User: The starting design is an antibody Fv against a DUF4160 domain-containing protein from Alphaproteobacteria. How does it sit on the target?

Target: MPTVAWILGYAIVFFFEDHAPPHFHVRGKGVEAKFDLAELTLVEIKGQLRPAEIRAIRDWARRHLPALYRAWNMVQDGETPPRIGG

Starting design: VH: EVQLVESGGDLVKPGGSLKLSCAASRFTLSKYTMSWVRQTPDKRLEWVATIKPKRGATYYPDSVKGRFTISRDNAKNTLYLQMSSLRSEDTAMYYCARSKNGLFDYWGQGTSVTVSS VL: DVVMTQTPLSLPVSLGDQASISCRSSQSLLYSADDSELHWYLQKPGQSPKVLMYKASNRFSGVSDRFSGSGSGTDFTLKISRVEAEDLGVYFCSQLLMHPPTFGAGTKLELK

Co-folded model of the target and the binder:
Amino acid sequence: MPTVAWILGYAIVFFFEDHAPPHFHVRGKGVEAKFDLAELTLVEIKGQLRPAEIRAIRDWARRHLPALYRAWNMVQDGETPPRIGG
Amino acid sequence: EVQLVESGGDLVKPGGSLKLSCAASRFTLSKYTMSWVRQTPDKRLEWVATIKPKRGATYYPDSVKGRFTISRDNAKNTLYLQMSSLRSEDTAMYYCARSKNGLFDYWGQGTSVTVSS
Amino acid sequence: DVVMTQTPLSLPVSLGDQASISCRSSQSLLYSADDSELHWYLQKPGQSPKVLMYKASNRFSGVSDRFSGSGSGTDFTLKISRVEAEDLGVYFCSQLLMHPPTFGAGTKLELK
Repeated sequence: MPTVAWILGYAIVFFFEDHAPPHFHVRGKGVEAKFDLAELTLVEIKGQLRPAEIRAIRDWARRHLPALYRAWNMVQDGETPPRIGG
Repeated sequence: EVQLVESGGDLVKPGGSLKLSCAASRFTLSKYTMSWVRQTPDKRLEWVATIKPKRGATYYPDSVKGRFTISRDNAKNTLYLQMSSLRSEDTAMYYCARSKNGLFDYWGQGTSVTVSS
Repeated sequence: DVVMTQTPLSLPVSLGDQASISCRSSQSLLYSADDSELHWYLQKPGQSPKVLMYKASNRFSGVSDRFSGSGSGTDFTLKISRVEAEDLGVYFCSQLLMHPPTFGAGTKLELK
């Protein structure tokens, strides 16, 4: 369950998930959220993210989109992805 | 040397079906991401199907989704592409390809599919 | 989808010429500070595509040092320092980083 980054105190995490479109998870502070990579849409959430937090996560993800796709591909191939950004 | 050998290409009528095979040798096919890529008469390359290792998640572009099914037989070390509801735009040379580290590192020689009245 | 745009589509040359082929992606392929996931394939007449360059600038095993690749992010170039007859064919750039995999339309390197 590799964590690749921390944004606003949330962990950005990738899981192995057969048959799913590329996505990442946001976990922490009682929140568990899922964002797709194709449009960076929040597709599932448990708990709440404030609109400003969603915008910050999406802006960060947009800047690192190639690295996020590589991390997804590595995890689906059973490899541990590197940390992304700061 | 890794080898990929496609077969099963033929002339078929629109609406018909065809099953392509790709025999792999000198590597275990189920441990790699495997794909079908086609080359249309205008020489453009178009990805048409992928199967992932392990549980074998499959992916297709909208142009073939619901009509094509990629599969593999691990005992025979063979990749398949079941094509149905064929259209004239499916006319192409079909290659199987292995992916490693985001790269199609080995391609077969291709098998020709023509969909024509 | 990531659109891969190659120019020129046809490149007539004389043997011994330098050749330069451009590939532009509609989204950045830069996944780390120095690495872009852009690949080049060569399809010689009557053959299937074969890997030429990977990650923009790395020659695949057995590829002549007459080939060099450059570029980062969205703009990439493949150069041939001295064209030989064995270099003739169609050159494709591609990316598999972002789903779905996509290819450029190809650049046909052919004799004048």

Reply: The light chain (LC) rests against a target helix. LC Y31 packs on P66 and R70, M98 on P66 and Y69, and L97 on all three, with a backbone hydrogen bond to N73. LC E37 forms a salt bridge with R70, which also has LC K55 nearby. On the heavy chain (HC), R55 pairs with the target's loop residue D18, and A57 lies against it.

Numbering is sequential along each chain, and residues without HC or LC belong to the target. All structures and binding effects here are computed predictions, not laboratory measurements. Each trial builds on the best design so far, the template.

User: What happens with HC R55N and LC M98Q, which replace the partner of D18 and the methionine on P66 and Y69?

Reply: Predicted affinity is lower, and no reliable pose emerges. Losing the salt bridge or putting a polar amide on a hydrophobic patch could each contribute.

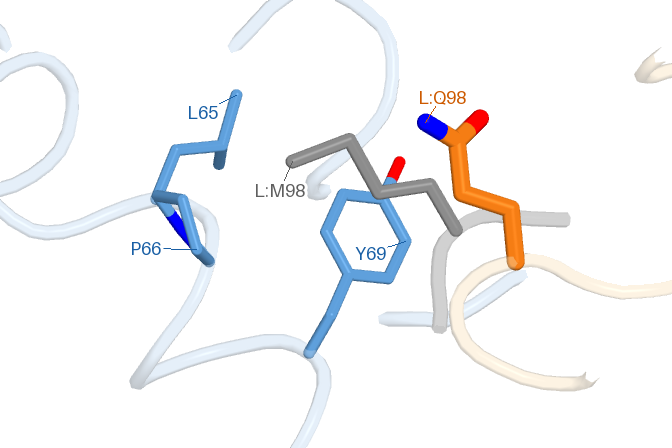
LC M98Q beside L65, P66 and Y69, with the old side chain gray, the new one orange and target residues blue. Each close-up shows one of several predicted models, with close polar atoms joined by dashes; the text counts only contacts that most of the models share.

User: How about HC G56P with LC S28Q and L97Q? HC G56 has no steady contact, LC S28 grazes P66, and LC L97 lies on P66, Y69 and R70.

Reply: These are predicted to be very harmful, leaving the pose uncertain. Losing leucine's packing is a plausible cause, though proline could also distort CDR-H2.

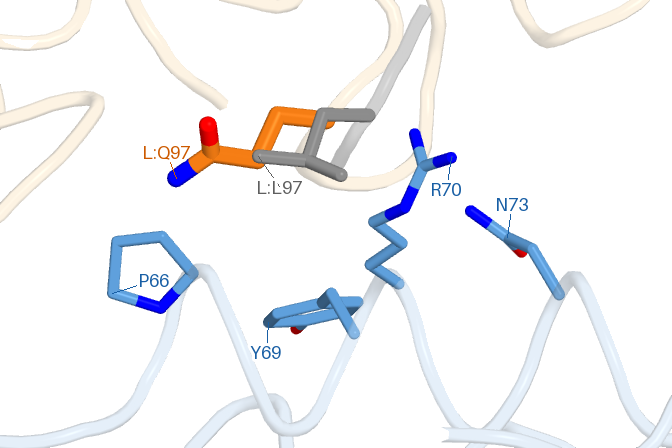
LC L97Q, overlaid on the template's pose, with P66, Y69, R70 and N73.

User: And HC Y59S with LC L30F and E37Q? The old residues respectively brush H19 and A20, brush P66, and pair with R70.

Reply: This variant is less likely to bind, by the model, and has no dependable pose. The missing salt bridge may matter, but the changes cannot be separated.

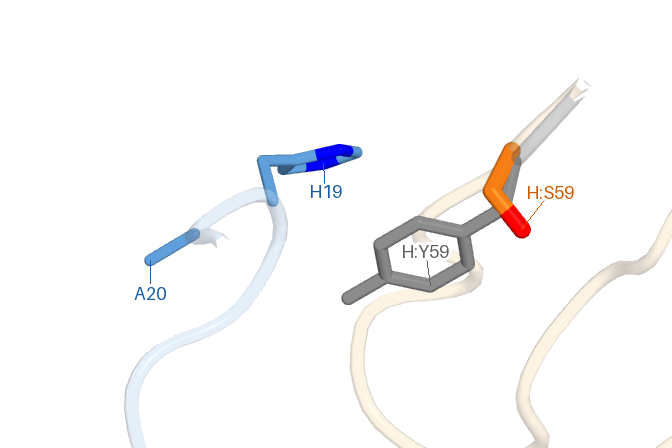
HC Y59S, overlaid on the template's pose, near H19 and A20.

User: What does LC M98F do alone, where methionine covers P66 and Y69?

Reply: It is expected to enhance affinity and becomes the template. Phenylalanine keeps both contacts and adds L65, so a broad, rigid ring probably covers this hydrophobic patch better.

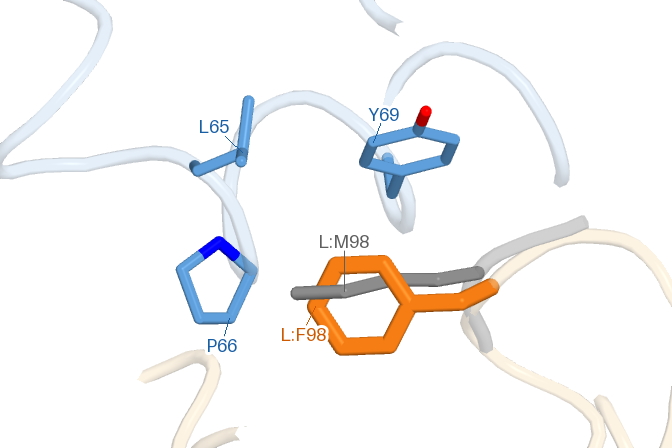
LC M98F with L65, P66 and Y69.

User: Next come HC G102I with LC Y31T and D35N. Only the tyrosine has steady contacts, with P66 and R70.

Reply: The predicted effect is positive, and all three carry forward. HC I102, in CDR-H3, packs on R70 and N73. LC T31 adds A67 to the tyrosine's contacts, LC N35 grazes R70, and HC K52 now meets Q76. Filling the space beside glycine may help, though no change is isolated.

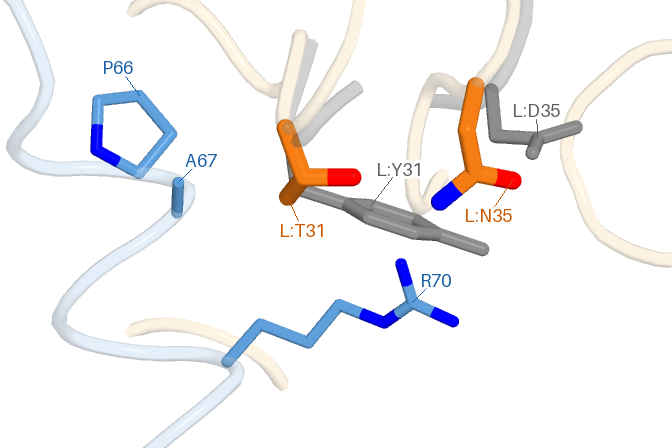
LC Y31T and D35N with P66, A67 and R70.

User: Suppose LC T31Y and N35D restore those residues, alongside HC N101D. LC T31 touches P66, A67 and R70, while LC N35 skims R70 and HC N101 skims E79.

Reply: That is expected to reduce affinity. LC Y31 keeps the same partners, and LC D35 has no steady contact. HC D101 gains a salt bridge to R70 but sits near E79, whose like charge may offset it.

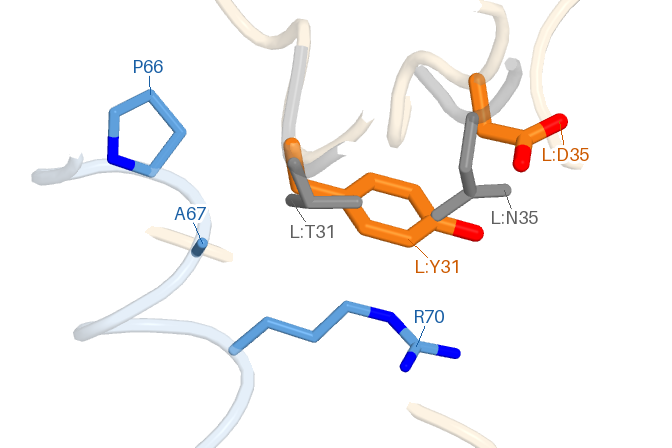
LC T31Y and N35D with P66, A67 and R70.

User: What about HC K52L and R55Y? The lysine packs on Q76 and pairs with D77; the arginine now only brushes F16 and D18.

Reply: The pair is predicted to be harmful. The binder adopts a different pose, with HC L52 on Y69 and N73, and HC Y55 on A20, P21 and P22. Perhaps the new packing cannot make up for lysine's polar anchoring.

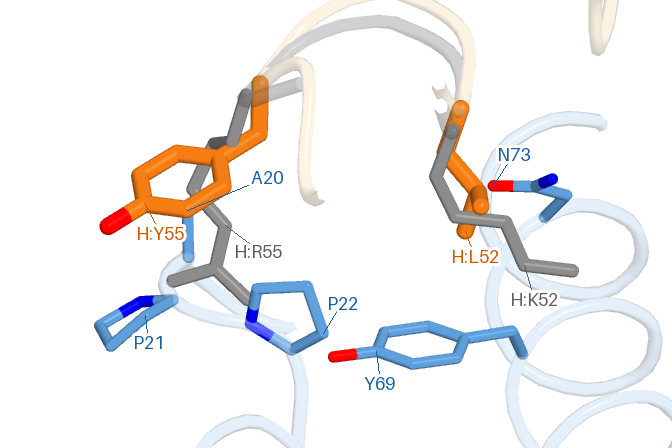
HC R55Y and K52L with A20, P21, P22, Y69 and N73, the old binder overlaid on the new pose.

User: And HC R55K alone, at that light contact with F16 and D18?

Reply: It is predicted to be harmless, with no gain, so the template stays. Lysine rests against E17 instead, suggesting arginine's particular shape is dispensable.

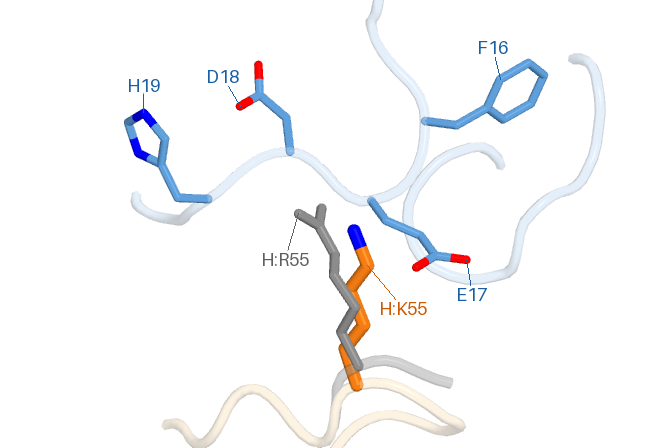
HC R55K beside F16, E17, D18 and H19.

User: HC A57N, LC S32T and LC H99L all replace residues without steady contacts. What follows?

Reply: Predicted affinity is higher, making this the template. HC N57 packs on D18 and hydrogen bonds to Q76, LC L99 reaches P22, and LC T32 stays clear. HC K52 trades its D77 salt bridge for W72 packing and a hydrogen bond to N73. An amide among polar groups and a leucine against proline both plausibly contribute.

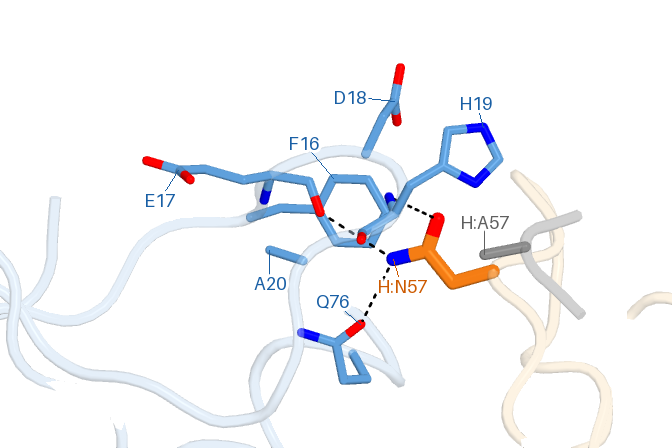
HC A57N with the F16 to A20 loop and Q76.

User: What of LC L97V, shortening the side chain on P66, Y69 and R70?

Reply: Predicted affinity is about the same, and leucine stays. Valine retains Y69 and the backbone bond to N73 but loses P66 and R70, while HC N57 picks up H19. A smaller aliphatic residue seems sufficient.

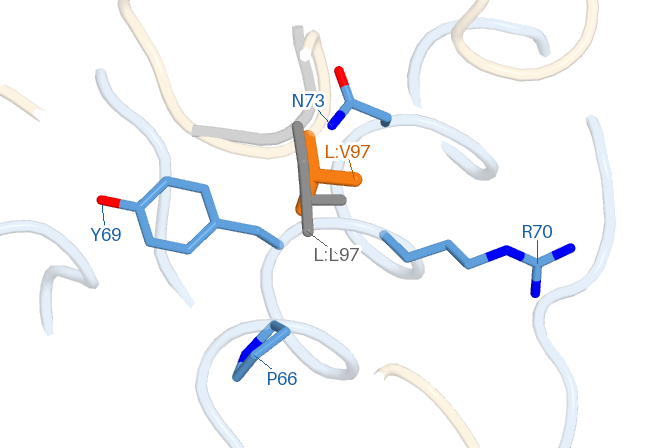
LC L97V with P66, Y69, R70 and N73.

User: Take HC N57A and I102M with LC T31Y. The old residues contact, in order, D18 and Q76; N73; and P66, A67 and R70.

Reply: The predicted effect is neutral, so the template holds. HC A57 touches H19, HC M102 covers R70 and N73, and LC Y31 keeps threonine's partners. HC K52 returns to D77, leaving W72 and N73. These positions may be tolerant, or gains and losses may cancel.

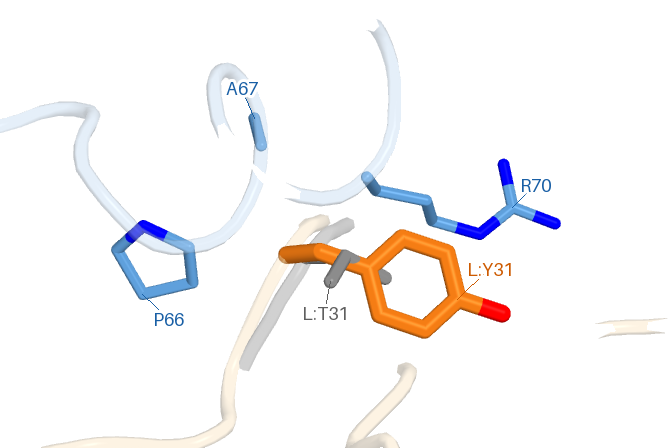
LC T31Y with P66, A67 and R70.

User: What if LC L97F puts a ring where leucine meets P66, Y69 and R70?

Reply: It is expected to reduce affinity sharply, and no trustworthy pose remains. Since valine is tolerated, the ring is probably too bulky for a residue whose backbone sits close enough to bond with N73.

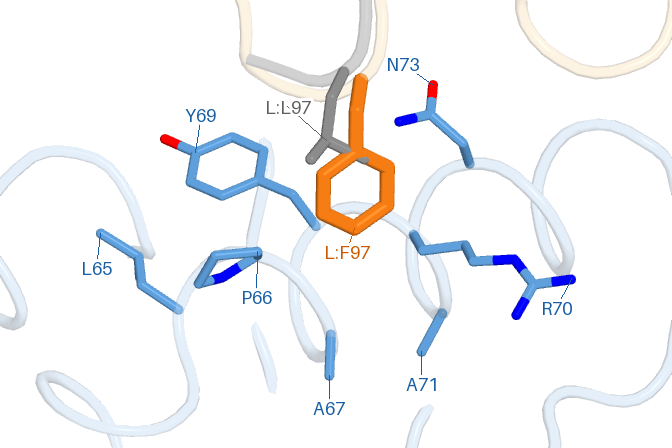
LC L97F, overlaid on the template's pose, against the helix around P66, Y69, R70 and N73.

User: And LC L97Q with F98W? That replaces the same leucine and the ring on L65, P66 and Y69.

Reply: The design is far less likely to bind, by the model, with its pose unresolved. Both trials containing LC L97Q fare very poorly, hinting that polarity is unwelcome there, but tryptophan might also crowd the helix.

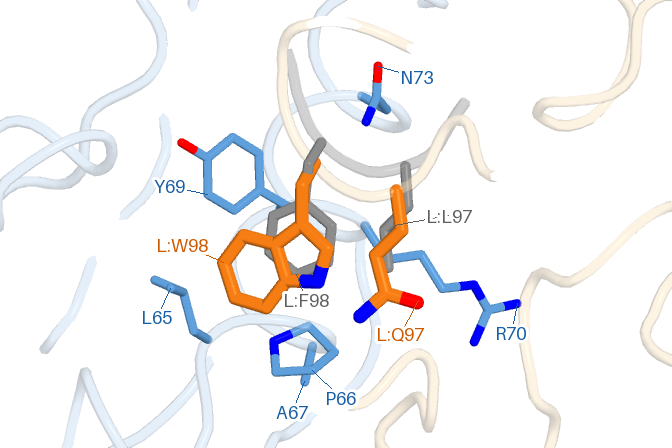
LC F98W and L97Q, overlaid on the template's pose, near L65, P66, Y69, R70 and N73.

User: How do HC P53D and LC L30A fare? The proline skims Q76 and D77, and the leucine skims P66.

Reply: The predicted effect is strongly negative, without a settled pose. Such light contacts explain little. Aspartate may repel D77, or either change may disturb its loop's shape.

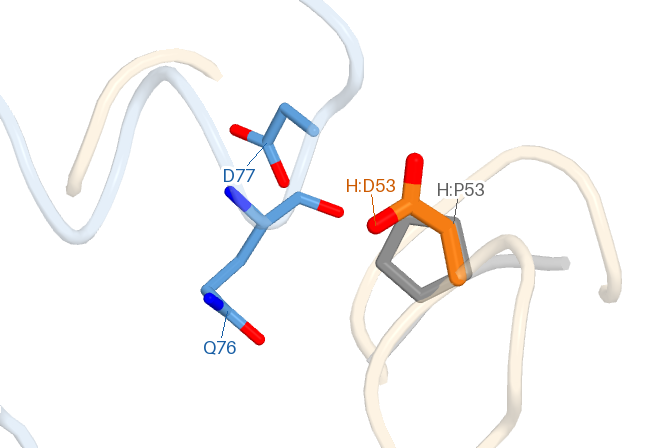
HC P53D, overlaid on the template's pose, beside Q76 and D77.

User: What about HC R55E, reversing the charge that brushes F16 and D18?

Reply: Predicted affinity is much lower, and the binder cannot be placed reliably. With lysine tolerated here, repulsion from the acidic E17 and D18 is the likely reason.

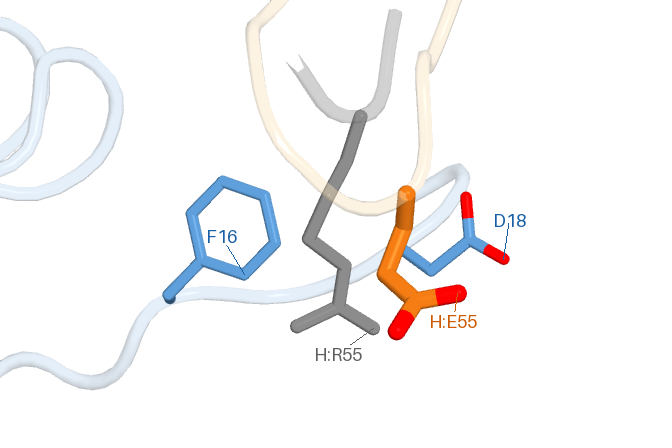
HC R55E with F16 and D18.

User: And HC R55N at that same spot, with LC L96E, where leucine grazes N73?

Reply: Together they are predicted to be helpful, and both enter the template. HC N55 lightly touches F16, D18 and Q76, while LC E96 has no steady contact. HC N57 gains packing and a hydrogen bond with H19, perhaps because its smaller neighbour lets the loop settle. Credit cannot be assigned, but HC R55N also appears in the first trial, so its effect may depend on the accompanying residues.

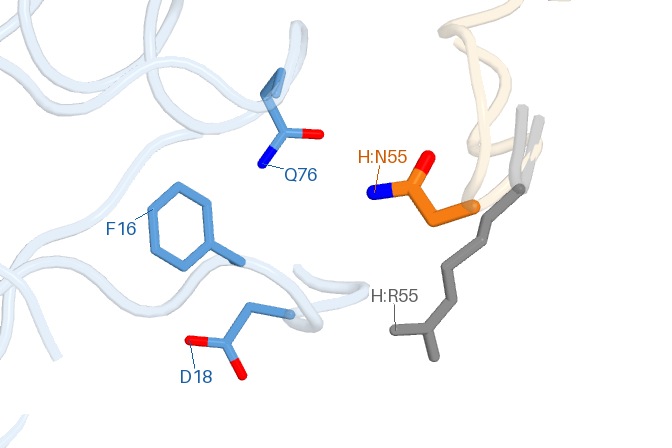
HC R55N with F16, D18 and Q76.

User: What happens with HC Y59L and I102R plus LC T31A? The tyrosine bonds to A20's backbone and packs on W72, the isoleucine covers R70 and N73, and the threonine meets P66, A67 and R70.

Reply: These are predicted to be very harmful. HC L59 touches A20 and W72 without the hydrogen bond, HC R102 keeps N73 but brings positive charge near R70, and LC A31 loses A67. HC N57 loses its H19 packing, while HC N55 gains E17 and LC T32 gains R70. Repulsion and the lost bond are both plausible causes.

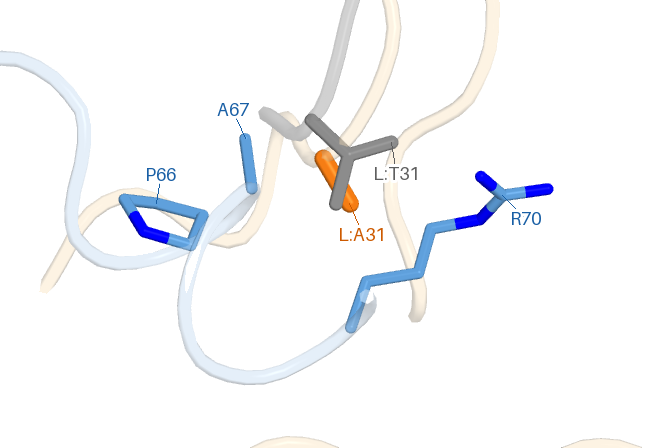
LC T31A with P66, A67 and R70.

User: Which design is best overall, and what does this target want?

Reply: The best is the template formed by HC R55N and LC L96E, with a confident modelled interface and far higher predicted affinity than the start. It also carries HC A57N and G102I, and LC Y31T, S32T, D35N, M98F and H99L.

Final design: VH: EVQLVESGGDLVKPGGSLKLSCAASRFTLSKYTMSWVRQTPDKRLEWVATIKPKNGNTYYPDSVKGRFTISRDNAKNTLYLQMSSLRSEDTAMYYCARSKNILFDYWGQGTSVTVSS VL: DVVMTQTPLSLPVSLGDQASISCRSSQSLLTTADNSELHWYLQKPGQSPKVLMYKASNRFSGVSDRFSGSGSGTDFTLKISRVEAEDLGVYFCSQELFLPPTFGAGTKLELK

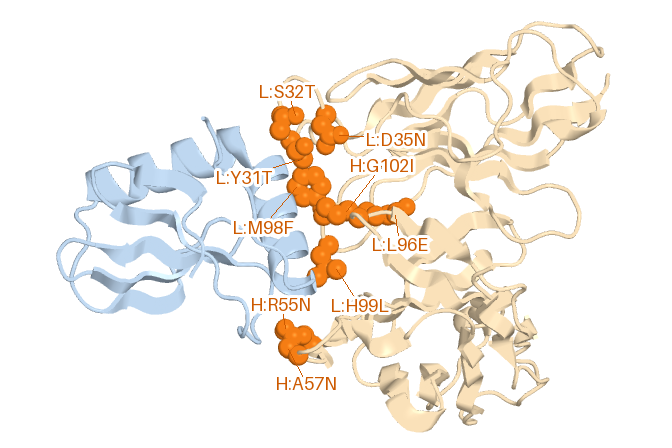
The final complex, with the target pale blue, the binder pale orange and side chains that differ from the start as orange spheres.

The predictions favor nonpolar packing along the target's helix. Phenylalanine at LC 98, covering L65, P66 and Y69, is the only gain traced to a single change. LC 97 needs a modest aliphatic side chain, its backbone bonded to N73. With less certainty, isoleucine or methionine suits HC 102 against R70 and N73, threonine suits LC 31, and leucine suits LC 99 against P22.

Alongside that packing, the modelled interface uses hydrogen bonds: HC T33 to D77, HC K52 to N73, HC N57 to H19, Q76 and D18's backbone, and HC Y59 to A20's backbone. HC K52 and Y59 also pack on W72.

The predictions argue most clearly against phenylalanine at LC 97 and glutamate at HC 55. Combined changes also suggest avoiding glutamine at LC 97 or 98, acids at HC 53 or 101, and arginine at HC 102 beside R70.